Nanobody substitutions against a stress-response A/B barrel protein

The target was the stress-response A/B barrel domain-containing protein from Methylacidiphilum.

Target sequence: MIHHICLLSSPKAASPEQIDNLMIETRLRLLKIPEVMNLRVGKSVNSNNSYFFFFSFDVDSLEKLELVKQTAYYYQFEKQVLSSLSALKTEYDFEMEPKKETD

Starting nanobody, numbered sequentially rather than by an antibody scheme: QVQLQESGGGLVQAGESLRLSCAASGGTSSLFNMGWFRQAPGKEREFVASISILLGSTYAMDFVKGRFTISRDNSKNTLYLQMNSLKPEDTAVYYCAAQSYDGGTDPNNPYDYWGQGTQVTVSS

Structure prediction before any mutation:
Amino acid sequence: MIHHICLLSSPKAASPEQIDNLMIETRLRLLKIPEVMNLRVGKSVNSNNSYFFFFSFDVDSLEKLELVKQTAYYYQFEKQVLSSLSALKTEYDFEMEPKKETD
Amino acid sequence: QVQLQESGGGLVQAGESLRLSCAASGGTSSLFNMGWFRQAPGKEREFVASISILLGSTYAMDFVKGRFTISRDNSKNTLYLQMNSLKPEDTAVYYCAAQSYDGGTDPNNPYDYWGQGTQVTVSS
């Protein structure tokens, strides 16, 4: 299982209301993608963070991650939501610890 | 149920402008995104532009970028498409569409509600 993390920075400060609406819209758009599991969305709690916003999710494999990125939902999210905020996206992919099998 | 009604289409000459409107009514509180599509005769329907209700953020396809501007009047639940420098290639039926947070999960079509369409014809 791969954990995909997206950290967002912006040249312009977003208002608290804009950030809250961004959290809502990110969930509304990304939760419609079947391969996306365990979606997390968060906002910065202090001024020391280089990033004001993040989202992350799990996918079964890097191949499944490419399927997510090819969906109309994800493409429109990137173009309409992230790009319109002049947000710079930094991405990380991690292999998750193996899930404990219970018989 | 959400109802969408387009208006403002017509016949214009190349280089002229039109402004399309889309009035949204019914249970509009579930909507989070609205957009414009178009369909020319014998072609598939294509996305033109969209605007987020929550964020106000917009996106337009490259073939209309700089010529078409999407906007919305929150107080009237009305979506607009300002179409400048029109070309004969812009001739199509233009459809208003909306996405709802409680709508379907069709991976090929994120938009849940559609208007009847308005004809735009651009003569050379």
């Amino acid at each position: 299982m791969i954990h995909h993390i997206c950290l967002l920075s912006s040249p312009k400060a977003a208002s608290p209301e804009q950030i809250d609406n961004l959290m809502i819209e990110t969930r509304l758009r990304l939760l419609k993608i079947p391969e996306v599991m365990n979606l997390r969305v968060g906002k910065s709690v202090n001024s020391n963070n280089s990033y004001f916003f993040f989202f992350s999710f799990d996918v079964d494999s890097l191949e499944k991650l490419e399927l997510v990125k090819q969906t109309a939902y994800y493409y429109q999210f990137e173009k309409q939501v992230l790009s319109s905020l002049s947000a710079l996206k930094t991405e990380y992919d991690f292999e998750m610890e193996p899930k404990k099998e219970t018989d | 149920q959400v109802q969408l009604q387009e208006s403002g289409g017509g016949l214009v000459q190349a280089g002229e402008s039109l402004r399309l409107s889309c009035a949204a009514s019914g249970g509009t509180s579930s909507l989070f995104n609205m957009g414009w599509f178009r369909q020319a005769p014998g072609k598939e329907r294509e996305f033109v532009a969209s605007i987020s209700i929550l964020l106000g953020s917009t996106y337009a396809m490259d073939f209309v970028k700089g010529r078409f501007t999407i906007s919305r009047d929150n107080s009237k639940n009305t979506l607009y498409l300002q179409m400048n420098s029109l070309k004969p290639e812009d001739t199509a039926v233009y459809y208003c569409a909306a996405q709802s947070y409680d709508g379907g999960t069709d991976p090929n079509n994120p938009y849940d509600y559609w208007g009847q369409g308005t004809q735009v014809t651009v003569s050379s």

Every structure and outcome here was predicted by computation, and none was measured.

Step 1. The predicted effect of S52F and Y59F, both in the binder's CDR2, was strongly negative. S52 had hydrogen-bonded to target E25, while Y59 had bonded to target Y75 and rested against K79 and Q80. Both hydroxyls were removed, but the variant could not be placed reliably, so its contacts were unknown.

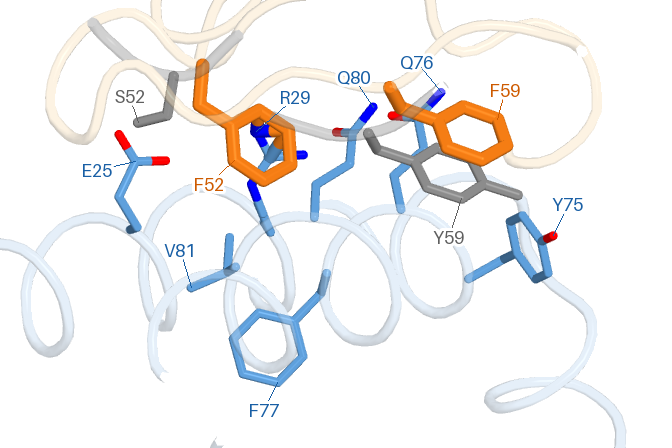
S52F and Y59F near target E25, Y75 and Q80, with old side chains gray, new ones orange and target residues blue. These views use one predicted model apiece and draw its polar contacts as dashes; the text goes by what most predictions agree on, which may be fewer bonds.

Step 2. Y59E, with G104Y in CDR3, left the score essentially unchanged. E59 only grazed the tyrosine's former partners, and position 104 lost its backbone hydrogen bond to target K32. New bonds from binder Q99 to target Q76 and binder T105 to the K32 backbone may have compensated. Neither substitution was kept.

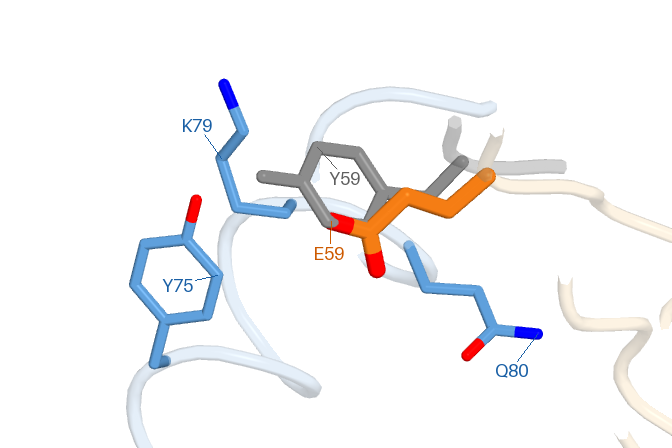
Y59E beside target Y75, K79 and Q80.

Step 3. F32Q in CDR1, together with Y59D, was heavily disfavored by the calculation. F32 had lain against target L28 and R29, so the pair replaced two contacting rings with smaller polar groups. Lost packing was a plausible cause, though no dependable complex emerged.

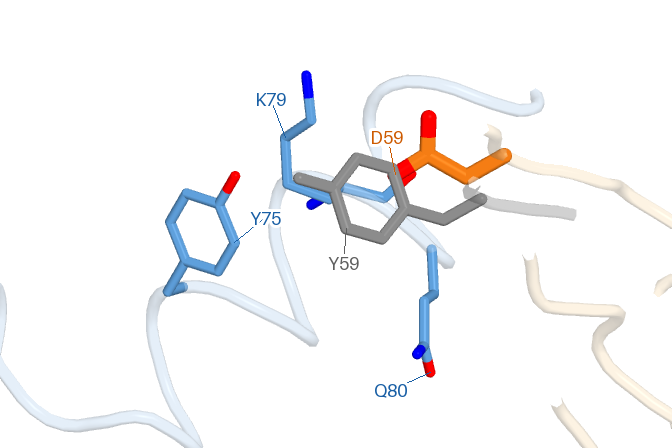
Y59D with target Y75, K79 and Q80.

Step 4. N33K in CDR1 and Y59R were predicted to impair binding severely. N33 had hydrogen-bonded to target R29 and Q80. The variant's placement was uncertain, but positive charges near target R29 and K79 may have been repelled.

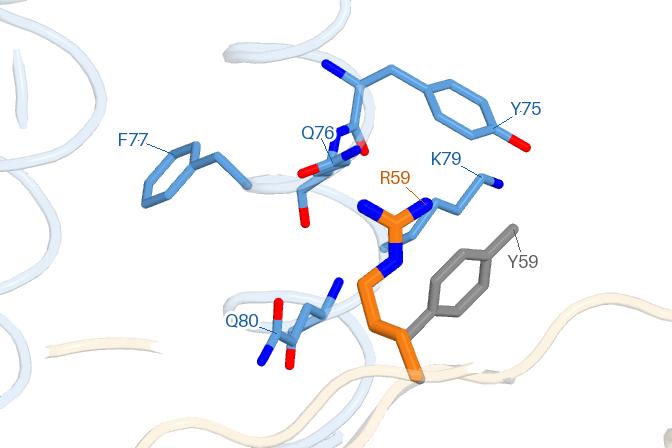
Y59R laid onto the earlier pose, near target Y75, K79 and Q80.

Step 5. With S52V and the CDR3 substitution P107S, the design was inferior by the score. V52 touched target E25 and Q80 but could not keep serine's hydrogen bond, and binder L54 and S57 lost backbone bonds to target N21 and Q80. These losses apparently outweighed S107's new contact with target T71 and backbone bond to A72.

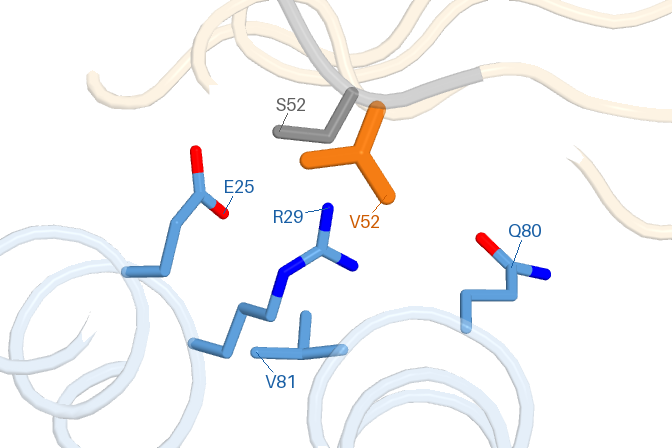
S52V among target E25, R29, Q80 and V81.

Step 6. D106E and P110W, both in CDR3, had a roughly neutral predicted effect and were not kept. Position 106 lost its backbone bond to target Y73, while W110 leaned on Y73 as proline had. A new salt bridge from binder D112 to target K32 perhaps balanced the loss.

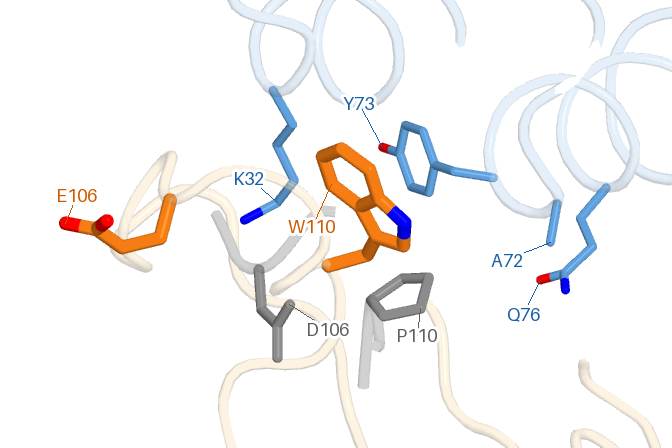
D106E and P110W near target K32, A72, Y73 and Q76.

Step 7. The calculation strongly disfavored S52V combined with D106G. The CDR2 hydrogen bonds lost in step 5 vanished again. G106 also let go of target Y73, and binder F32 left target L28, suggesting that all three loops had loosened.

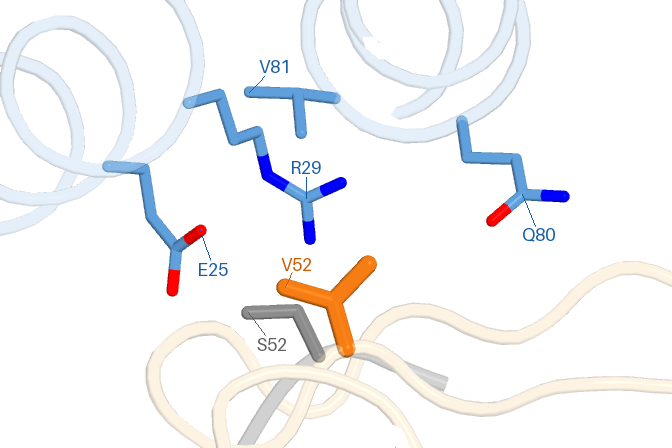
S52V beside target E25, Q80 and V81.

Step 8. G104E and P107A in CDR3 were predicted to improve binding, giving a new best design so far. A107 met target T71 and formed a backbone hydrogen bond with A72, plausibly using the amide hydrogen that proline lacks. E104 gave up glycine's bond to target K32, but binder T105 engaged K32 and Y73, and binder Q99 bonded to target Q76. The gain seemed to reflect a resettled loop, although neither substitution was tested alone.

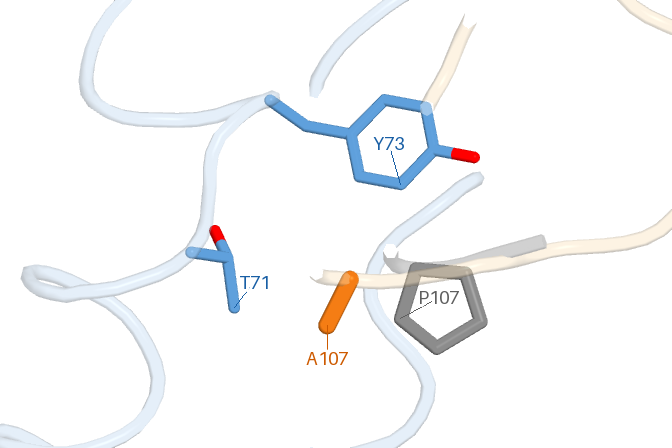
P107A next to target T71 and Y73.

Step 9. Adding N33S and P110G made that design far inferior by the score. The shorter S33 lost the hydrogen bonds to target R29 and Q80. G110 exchanged proline's packing against target A72 and Y73 for a backbone bond to Y73, while binder T105 and A107 lost their recent bonds, possibly because the loop became more flexible.

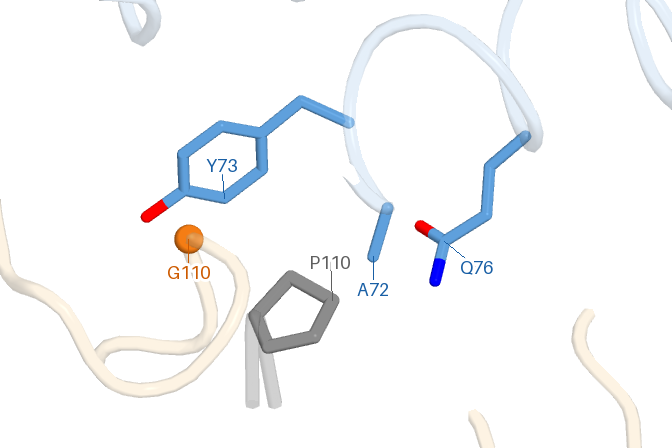
P110G with target A72, Y73 and Q76.

Step 10. For S52F with P110F, the predicted effect was negative. F52 left target E25 for Q80, V81 and S84, and binder N33 and S50 lost their hydrogen bonds to the target. F110 touched target A72 and Q76 but abandoned Y73, a contact that may have mattered.

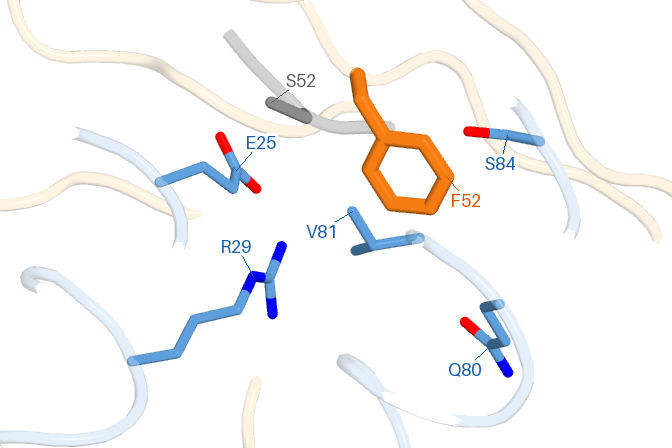
S52F near target E25, Q80, V81 and S84.

Step 11. S52F and Y59F, now alongside E104 and A107, were favored by the calculation and joined the best design so far. F52 covered target Q80, V81 and S84, F59 met Q80 and S83, and binder framework residue F47 also reached Q80. Aromatic packing thus replaced the bonds from binder N33 and S50 to Q80, while binder L54 and L55 gained backbone bonds to target N21 and Q18. The same pair had fared badly in step 1, so its value depended on the CDR3 background.

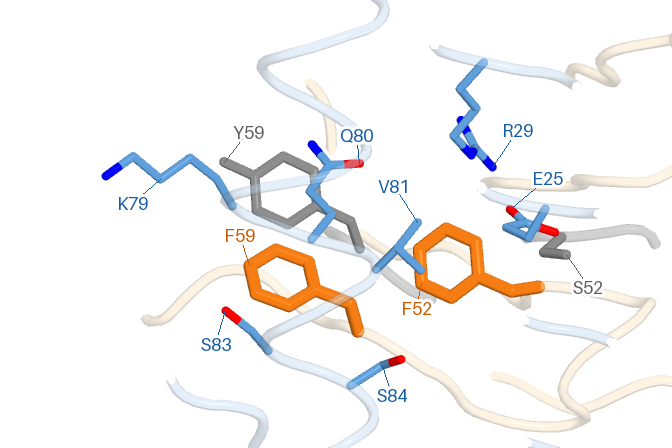
S52F and Y59F with target Q80, V81, S83 and S84.

Step 12. F52V, paired with Y111R in CDR3, was predicted to impair binding greatly. Valine probably could not span target Q80, V81 and S84 as the ring had, whereas Y111 had only brushed target Q76. Without a trustworthy structure, the cause stayed uncertain.

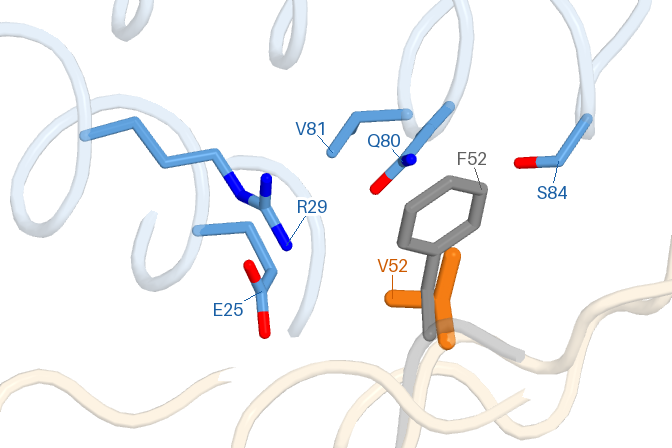
F52V beside target Q80, V81 and S84.

Step 13. The CDR3 substitutions N108Y and P110Q proved much inferior by the score, and no clear binding arrangement was found. N108 had scarcely reached target A72, but P110 had nestled against A72, Y73 and Q76. Losing that rigid ring, or adding bulk at 108, could have disturbed the loop.

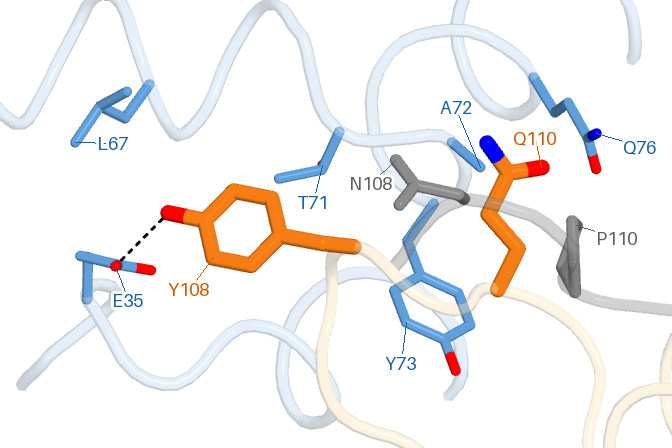
N108Y and P110Q near target T71, A72, Y73 and Q76.

Step 14. Q99F and D106W, also in CDR3, had a sharply negative predicted effect. Q99 had hydrogen-bonded to target Q76, and the D106 backbone to target Y73. Large aromatics may have suited these polar sites poorly, but the modelled complex was too uncertain to tell.

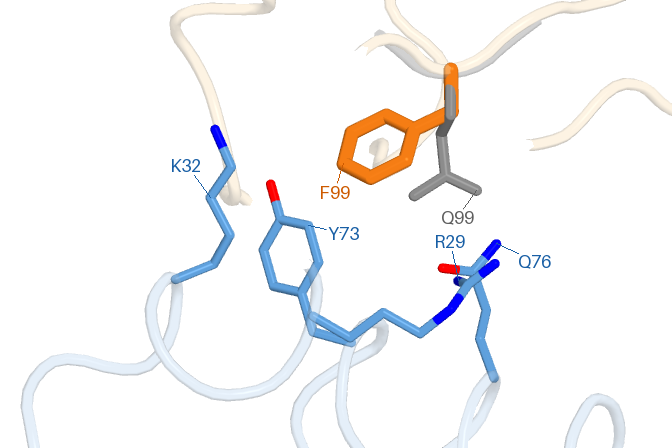
Q99F laid onto the earlier pose, with target R29, K32, Y73 and Q76.

Step 15. N33D with A107S was superior by the score and became the best design so far. N33 had been left with little contact, whereas the negatively charged D33 formed a salt bridge with target R29. S107 lost the backbone bond to target A72, so the charge pair was the likelier source of the gain, though it was not isolated.

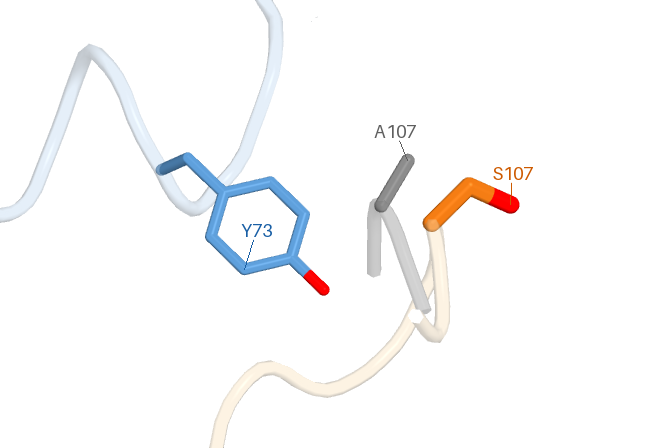
A107S beside target Y73.

Step 16. L54I and L55V in CDR2 were strongly disfavored by the calculation. Position 54 lost its backbone bond to target N21 and most contact with I24. L55 had bonded to target Q18 and fitted against N21, L22, E25 and L85, but V55 retained only N21. Binder F52 also slipped off target Q80 and V81, suggesting that side chains branched near the backbone fitted this loop poorly.

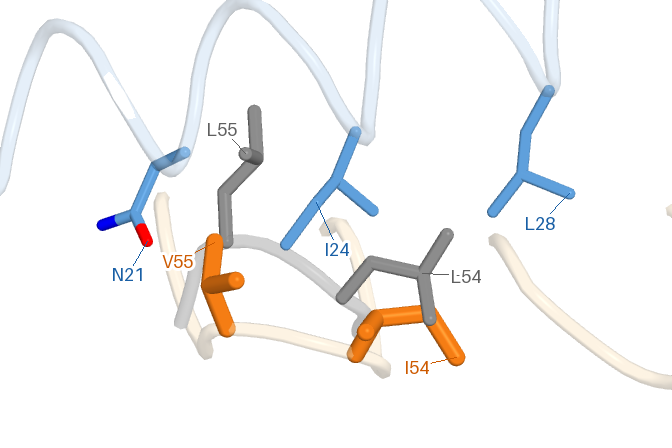
L54I and L55V near target N21, I24 and L28, with the old binder laid onto the new pose.

Step 17. S57D in CDR2 and N109P in CDR3 were predicted to impair binding drastically, leaving no credible placement. S57 had hydrogen-bonded to target S84, while N109 had no lasting partner. Either a charge at that close contact or proline's backbone restriction might have been responsible.

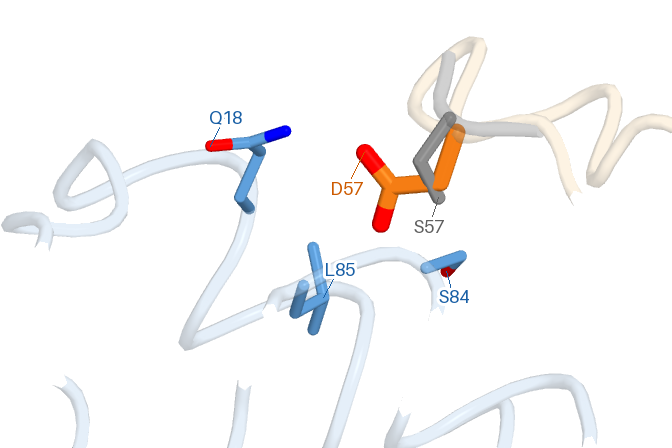
S57D laid onto the earlier pose, near target Q18, S84 and L85.

Step 18. The reversion D33N, together with L55I, was far inferior by the score. The salt bridge to target R29 disappeared. I55 preserved leucine's packing partners but lost the backbone bond to target Q18, so either polar loss could have contributed.

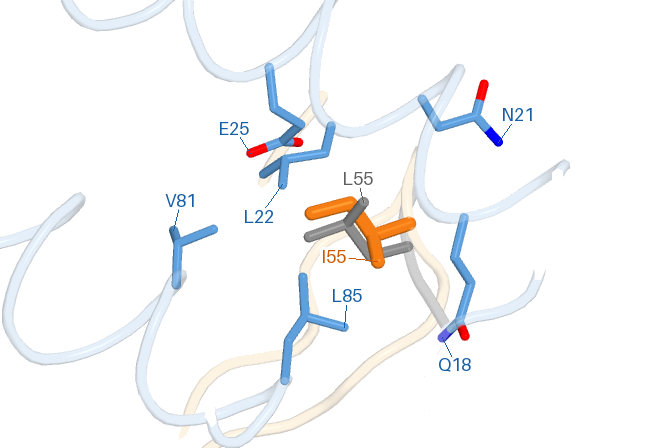
L55I among target Q18, N21, L22, E25 and L85.

The best design overall came from step 15. It carried N33D, S52F, Y59F, G104E and P107S, and was far superior to the start by the score.

Final sequence: QVQLQESGGGLVQAGESLRLSCAASGGTSSLFDMGWFRQAPGKEREFVASIFILLGSTFAMDFVKGRFTISRDNSKNTLYLQMNSLKPEDTAVYYCAAQSYDGETDSNNPYDYWGQGTQVTVSS

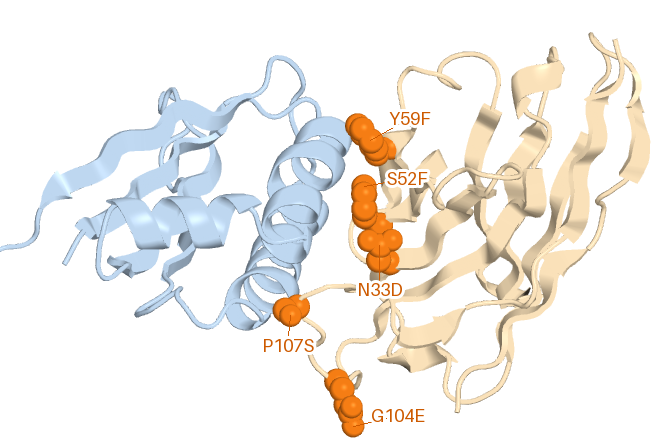
The final complex, with the target pale blue, the binder pale orange and side chains that differ from the start as orange spheres.

Against this largely helical surface, the predictions favored contributions from all three loops. In CDR1, that meant aromatic F32 against target L28 and R29, and acidic D33 opposite R29. In CDR2, it meant phenylalanines at 52 and 59, joining framework F47 around target Q80, a small hydroxyl at 57 for target S84, and leucines at 54 and 55 along the target helix from Q18 to E25.

In CDR3, the favored design placed polar Q99 at target Q76, T105 against target K32 and Y73, the D106 backbone at Y73, and compact P110 against target A72, Y73 and Q76. The CDR2 phenylalanines were favored only after positions 104 and 107 had changed. The predictions argued against valine at 52, beta-branched residues at 54 and 55, lysine or serine at 33, and glycine or glutamine at 110, although each warning rested on paired substitutions.